# Nanobody design against a DUF3227 domain-containing protein

The target is a DUF3227 domain-containing protein from a Desulfurococcaceae archaeon.

Target sequence: MSKPKSGKSLPPLTDIITMLEHISEARGVFYLNLFITCLAGYAVNLWLGGLISSEELRKYFSKLCEVLISESYELDKDVMEIVTTLGSDTITEATYDEIINKILMIFKDMP

Starting nanobody, numbered sequentially: QVQLQESGGGLVQAGGSLRLSCAASGSTSSIYTMGWYRQAPGKEREFVAAIYRGDIIYYADSVKGRFTISRDNAKNTVYLQMNSLKPEDTAVYYCAVSVRRRRNVQYWGQGTQVTVSS

This is the structural model for those sequences.
């Protein structure tokens, strides 16, 4: 029997796609980068807390990468690198630390 | 304003290799992503691989480890090296580029047929 979830999970990707469209039309590139960076931070902490598996995390970000590229969303390179890493590699505690450090650096550089 | 010329498709036996090329011409200075998509008969077009913003490479799970995307910046050309081809790779392969403008737009090539026989 699988472990029951605590009520926290990844938002459905269809909701993320809808939000990306809204942000792109209404808010602009700064908020697009902010939204994706926050989503990445939230998702890796769900994994750290045992609420989602490594493969669930990877598959989610794999599909998100395809959408971001196919729909021509222009993200900063460091933000897109986090997303592609999450979609390509199975996360470990070591790669979690690397990703969190990259997220912190992105927030430090935000105006 | 961007024209794309694909080449390199054809018929190949399963396990074989092909190399696709896509040369971009016209107003190319604003290109920020170059990639490949494919569409098999009766299926929706699907993502294959892309080079995002010149150096971030991403592959679909179905081709990872078998296909390699690369580019020649001087020629504004992107390549797709396809190894260990399978019959399920049979499709029309499309080159696409994303161009930075007020609203980002994509330009698409005509497509090149890849057929993998068993």
């Amino acid at each position: 029997m699988s472990k029951p979830k605590s009520g926290k999970s990844l938002p459905p990707l269809t909701d993320i796609i809808t939000m990306l469209e809204h942000i792109s039309e209404a808010r602009g590139v700064f908020y697009l980068n902010l939204f994706i960076t926050c989503l990445a931070g939230y998702a890796v902490n769900l994994w750290l807390g045992g609420l989602i598996s490594s493969e669930e995390l990877r598959k989610y970000f794999s599909k998100l990468c395809e959408v971001l590229i196919s729909e021509s969303y222009e993200l900063d390179k460091d933000v897109m690198e986090i997303v592609t890493t999450l979609g390509s590699d199975t996360i470990t505690e070591a790669t979690y630390d690397e990703i969190i450090n990259k997220i912190l650096m992105i927030f430090k550089d935000m105006p | 304003q961007v024209q794309l010329q694909e080449s390199g498709g054809g018929l190949v036996q399963a396990g074989g290799s092909l190399r696709l090329s896509c040369a971009a011409s016209g107003s190319t200075s604003s290109i920020y992503t170059m990639g490949w998509y494919r569409q098999a008969p009766g299926k929706e077009r699907e993502f294959v691989a892309a080079i995002y913003r010149g150096d971030i490479i991403y592959y679909a799970d179905s081709v990872k480890g078998r296909f390699t995307i690369s580019r020649d910046n001087a020629k504004n050309t992107v390549y797709l090296q396809m190894n260990s081809l399978k019959p399920e790779d049979t499709a029309v392969y499309y080159c696409a580029v994303s161009v930075r403008r007020r609203r980002n737009v994509q330009y698409w090539g005509q497509g090149t047929q890849v057929t993998v026989s068993s």

All structures and outcomes here are model predictions, not experimental results.

## CDR2 and the target's helices

Y52L+Y58W made predicted binding much weaker than in the parent, the best design so far and here the starting nanobody. Binder Y52 had hydrogen-bonded to the backbone of target Y73 and L75, whereas leucine only packed against target I69 and M80. W58 covered much the same helical surface as Y58 but lost its hydrogen bonds to target S62 and G87. Greasy contact probably could not replace these polar anchors.

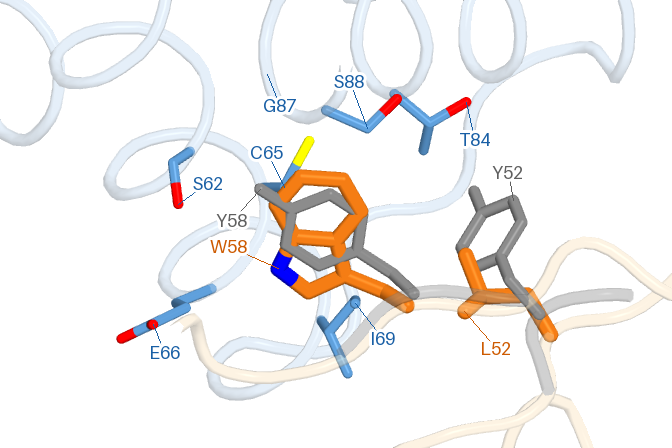
Y52L+Y58W near target S62, I69 and T84, with old side chains in gray, new ones in orange and target residues in blue. Here and below, any dashes link polar atoms that lie close in one sampled model; the text follows the consensus of the predictions, so the two can differ.

Y52V+I56Y was predicted to be damaging. Valine also gave up the backbone hydrogen bonds of position 52. Y56 bonded to the backbone of target K77 but lacked the isoleucine's contacts with target M80 and T84, and binder D55 lost its salt bridge to K77. New hydrogen bonds elsewhere apparently did not compensate.

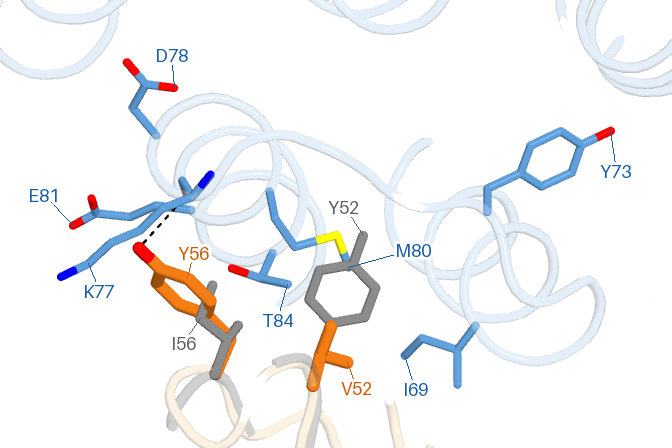
Y52V+I56Y beside target I69, K77, M80 and T84.

## The CDRs around the target's 72–75 loop

With T33K+S98T, predicted binding was much weaker. In the parent, T33 in CDR1 grazed target I69, and S98 in CDR3 hydrogen-bonded to target S72. The mutant could not be placed reliably, so crowding by the long lysine or the branched threonine remained a guess.

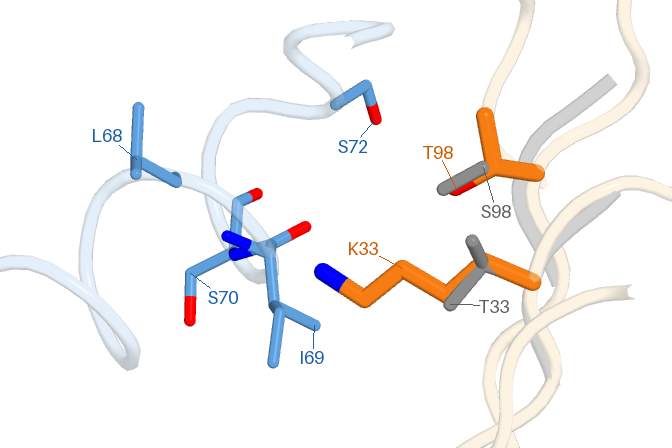
T33K+S98T overlaid on the parent's pose, near target I69 and S72.

Y52H+Q106N was predicted to be severely damaging, and its binding mode was uncertain. Both original side chains had bonded to target backbone, Y52 at Y73 and L75 and Q106 at S70. The shorter replacements may have fallen short of those partners.

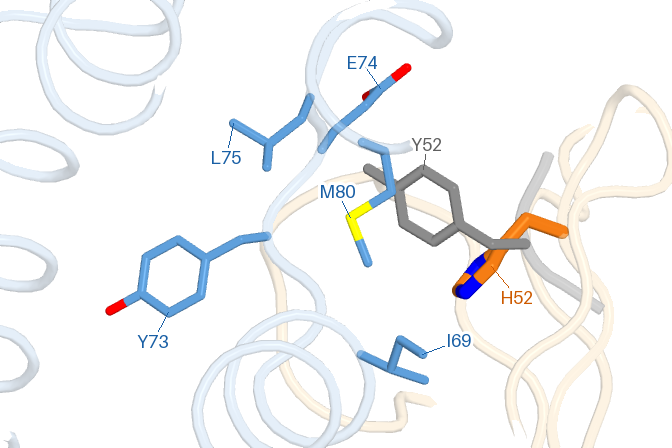
Y52H overlaid on the parent's pose, with target Y73, L75 and M80.

R100H alone made predicted binding far weaker. This CDR3 arginine had lain against target E74 and formed a salt bridge with it. Histidine is shorter and mostly uncharged, a likely reason for the loss, though the mutant gave no dependable complex to inspect.

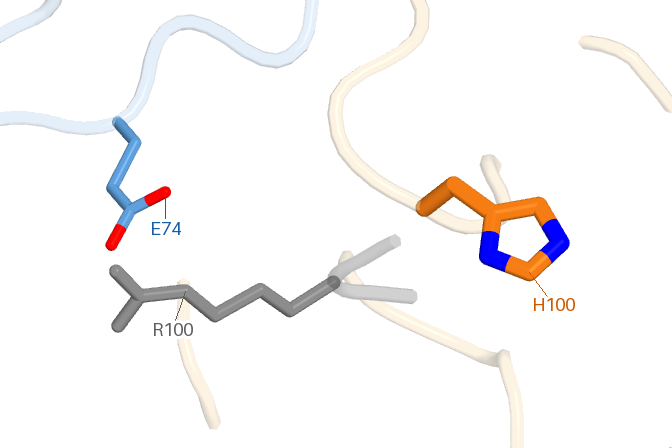
R100H next to target E74.

R100G was also predicted to be very damaging. Glycine made no lasting target contact, and binder Y32, A50 and R53 each lost an interaction, although binder R103 gained a salt bridge to target E71. Together, the two mutants suggested that a long, positive side chain was needed opposite target E74.

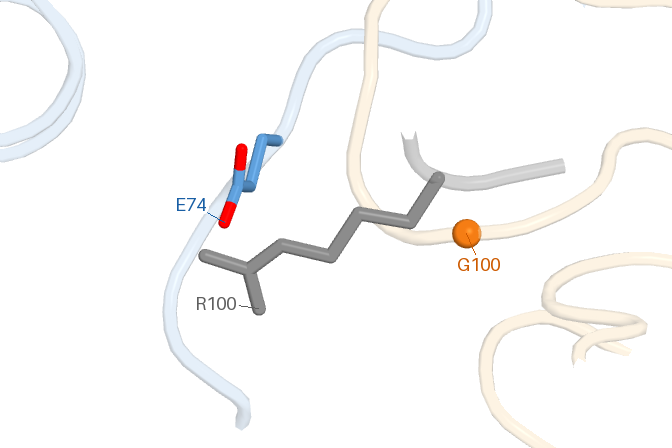
R100G next to target E74.

For R53E+I56Y+Q106R, predicted binding was far weaker, with no trustworthy placement. Binder R53 had bonded to the backbone of target L75, I56 had packed on the helix carrying target K77, and Q106 had bonded to the backbone of target S70. A glutamate near acidic target E74 and D76 may have been repelled, but both other substitutions added bulk and could also have been responsible.

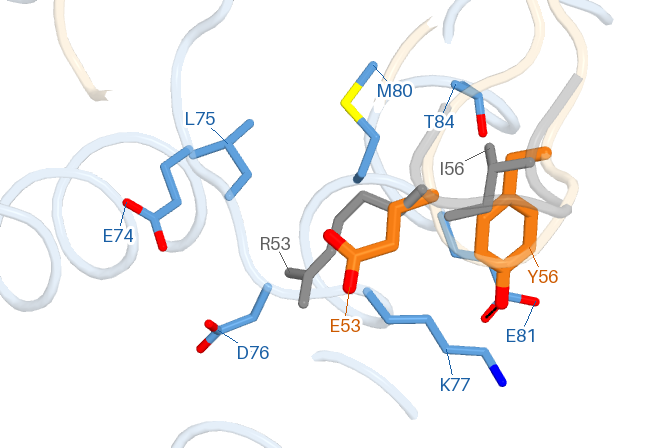
R53E+I56Y near target E74, D76, K77 and M80.

R53S+S98N+V105K was predicted to be advantageous and became the parent. S53 gave up the arginine's contacts with target L75 and K77, showing that they were dispensable in this combination. N98 traded the serine's hydrogen bond to target S72 for one to the backbone of target I69, while still resting against S72. K105 just brushed target S72, where valine had made no consistent contact. Binder Y52 lost its bond to target Y73, and Y58 its packing on target I69. Asparagine's longer reach may have helped, but no mutant separated the three substitutions.

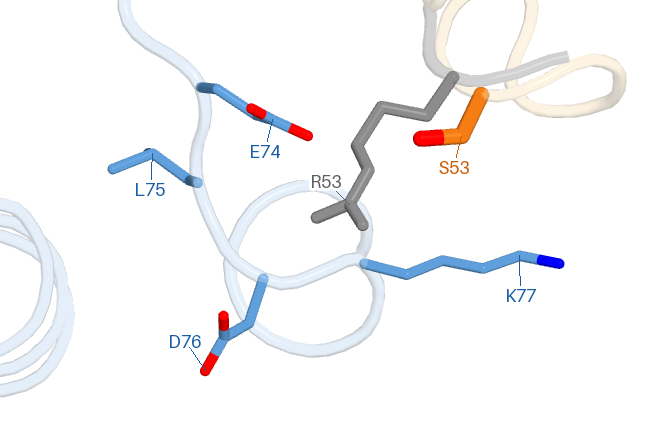
R53S beside target E74, L75, D76 and K77.

## Ring and branched side chains of CDR1 and CDR2

Y32S+Y52N+Y58N was predicted to be highly damaging and left the complex poorly defined. The three binder tyrosines had packed against target E74, M80 and the C65/T84 patch, respectively, and each had made hydrogen bonds. Small polar residues probably could neither fill that space nor reach the same partners.

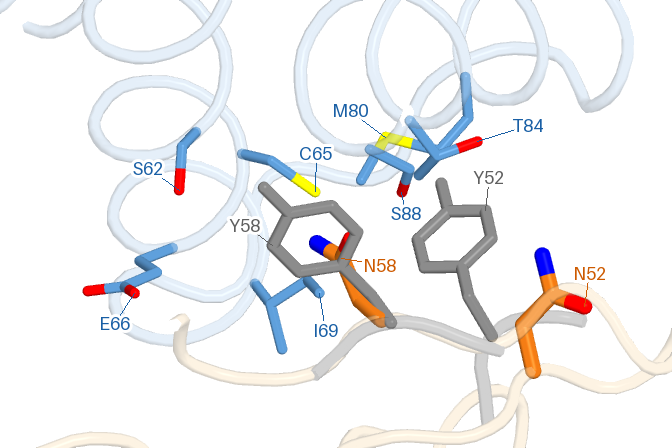
Y52N+Y58N overlaid on the parent's pose, near target S62, C65, M80 and T84.

Predicted binding was much weaker for T33N+I56W, which had no reliable docked structure. Binder T33 had only grazed target I69, but I56 had fitted against target K77, M80, E81 and T84. Tryptophan may have been too large there, consistent with both mutants carrying I56Y, although position 56 was never changed alone.

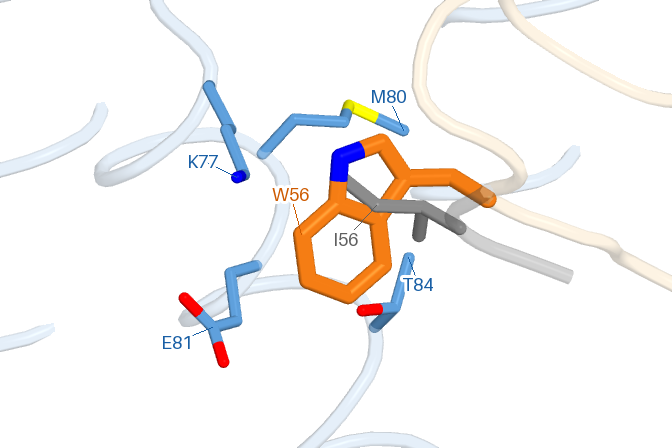
I56W against target K77, M80, E81 and T84.

Y52S by itself was predicted to be severely damaging, and the binding mode became uncertain. Serine kept a hydroxyl but presumably could not carry it to the backbone of target L75 or cover target M80 as the ring had. This was the most direct evidence for keeping binder Y52.

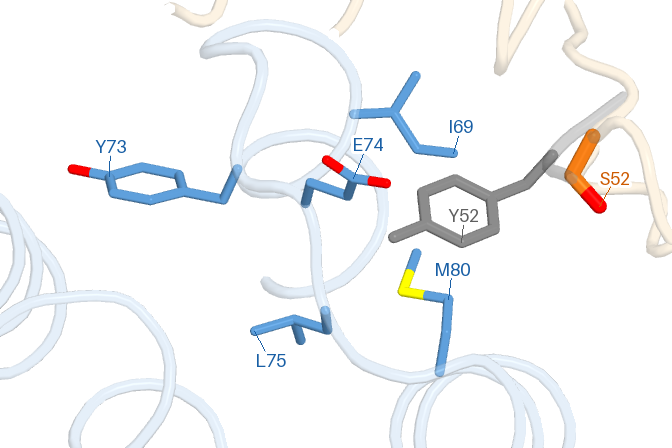
Y52S overlaid on the parent's pose, with target L75 and M80.

## Loop positions beside the interface

R101G made predicted binding stronger and was carried forward. Neither arginine nor glycine at this CDR3 position held a contact with the target. However, binder Y52 regained its hydrogen bond to target Y73, and binder N104 now packed against target S72. The effect was probably indirect, perhaps because glycine let CDR3 settle more comfortably.

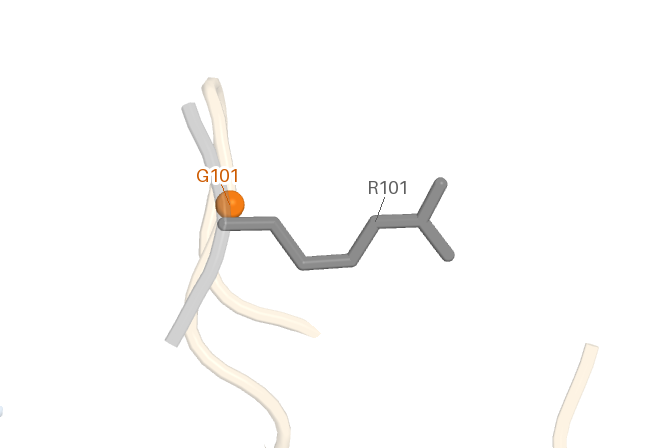
R101G, with no target residue close enough to be drawn.

S30G was predicted to be tolerated, with essentially no change, and the parent was kept. This CDR1 position made no sustained target contact with either residue.

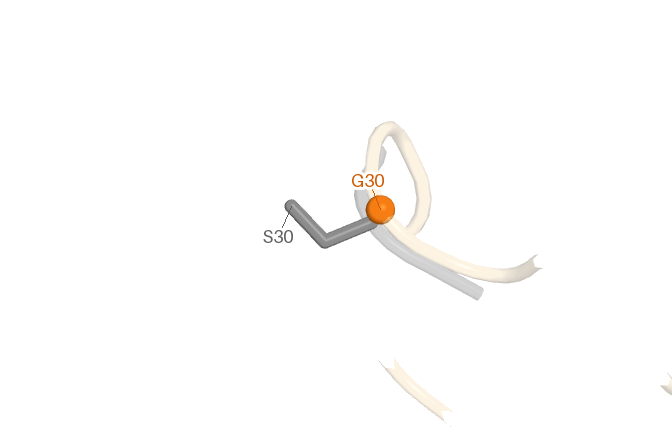
S30G, with no target residue near enough to show.

## Position 58 and the target's S62 patch

I56K+Y58F+N98L left predicted binding far weaker and the placement unresolved. Phenylalanine lacked the hydroxyl with which binder Y58 had bonded to target S62, and leucine lacked the amide with which N98 had bonded to target I69. Lysine also put a positive charge where I56 had packed against target K77. Any of these could have contributed.

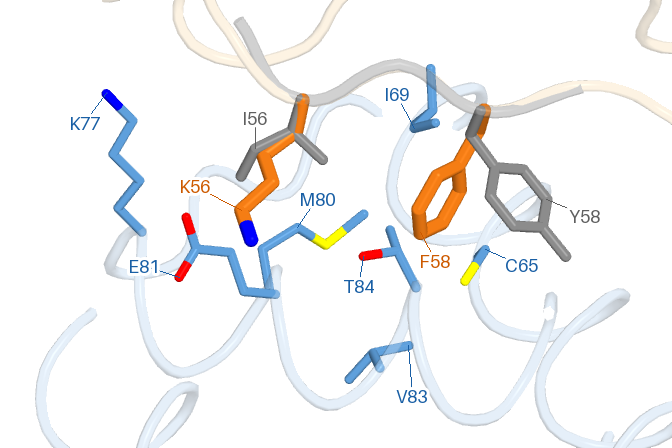
I56K+Y58F overlaid on the parent's pose, near target C65, K77, M80 and T84.

Y52D+Y58E+N98G was predicted to be very damaging, again without a credible complex. Acids replaced the binder rings that had packed on target M80 and C65, and glycine removed the side chain that had bonded to target I69. Burying charges on a partly hydrophobic surface near target E66 was probably costly.

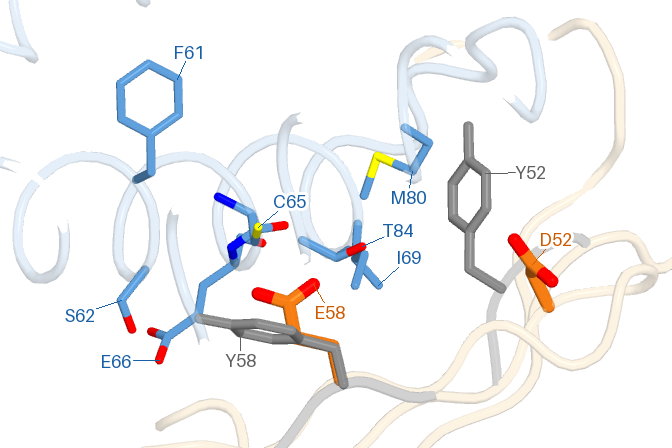
Y52D+Y58E overlaid on the parent's pose, near target C65, E66 and M80.

Y32F+Y58H was predicted to be advantageous and replaced the parent. F32 lost the tyrosine's hydrogen bond to the backbone of target S72, but packed along target S72 and Y73 as well as E74. H58 let go of target T84 and G87, kept its contact with target C65, and bonded to both the side chain and backbone of target S62. Binder Y52 lost its bond to target Y73, and I56 its contact with target M80. Broader loop packing or a closer fit at S62 could explain the gain, but neither substitution was tested alone.

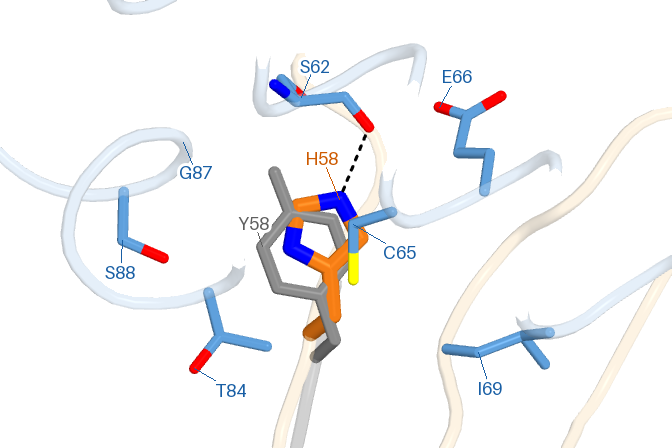
Y58H beside target S62, C65, T84 and G87.

## The whole interface

The best design carried Y32F+R53S+Y58H+S98N+R101G+V105K. Its predicted binding was much stronger than that of the starting nanobody, and its interface was modelled with confidence.

Final sequence: QVQLQESGGGLVQAGGSLRLSCAASGSTSSIFTMGWYRQAPGKEREFVAAIYSGDIIHYADSVKGRFTISRDNAKNTVYLQMNSLKPEDTAVYYCAVNVRGRRNKQYWGQGTQVTVSS

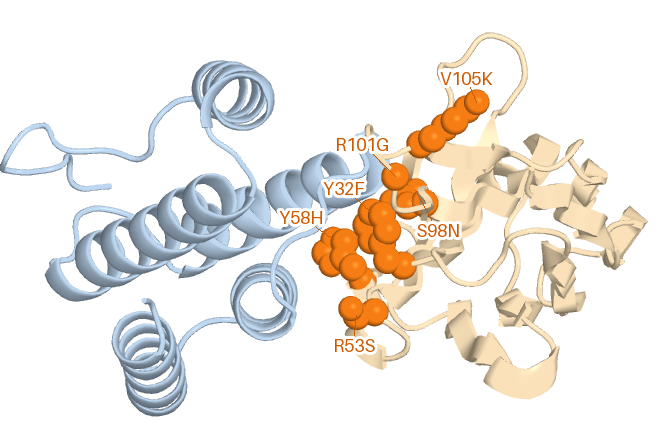
The final complex, with the target in pale blue, the binder in pale orange and side chains that differ from the start as orange spheres.

The predictions favor two anchors on the target's 72–75 loop, both supported by single substitutions. Binder position 52 wants a tyrosine that reaches the backbone of target L75 while covering M80, and position 100 wants an arginine paired with target E74. Glycine is favored next door at 101.

Evidence from combined substitutions is less certain. It favors an aromatic ring at binder 32 along the loop, a compact hydrophobe such as isoleucine at 56, a ring that hydrogen-bonds to target S62 at 58, and asparagine at 98 reaching the backbone of target I69. Binder 53 can be small.

Several contacts persisted but were never tested: binder Y37 with target S70, F47 and A50 with target I69, N104 with target S72, and salt bridges from binder D55 and D61 to target K77 and R58.

The predictions argue against replacing binder Y52 or R100. More tentatively, they disfavor bulk or charge at 56, acids at 52, 53 and 58, and longer or more polar side chains at 33.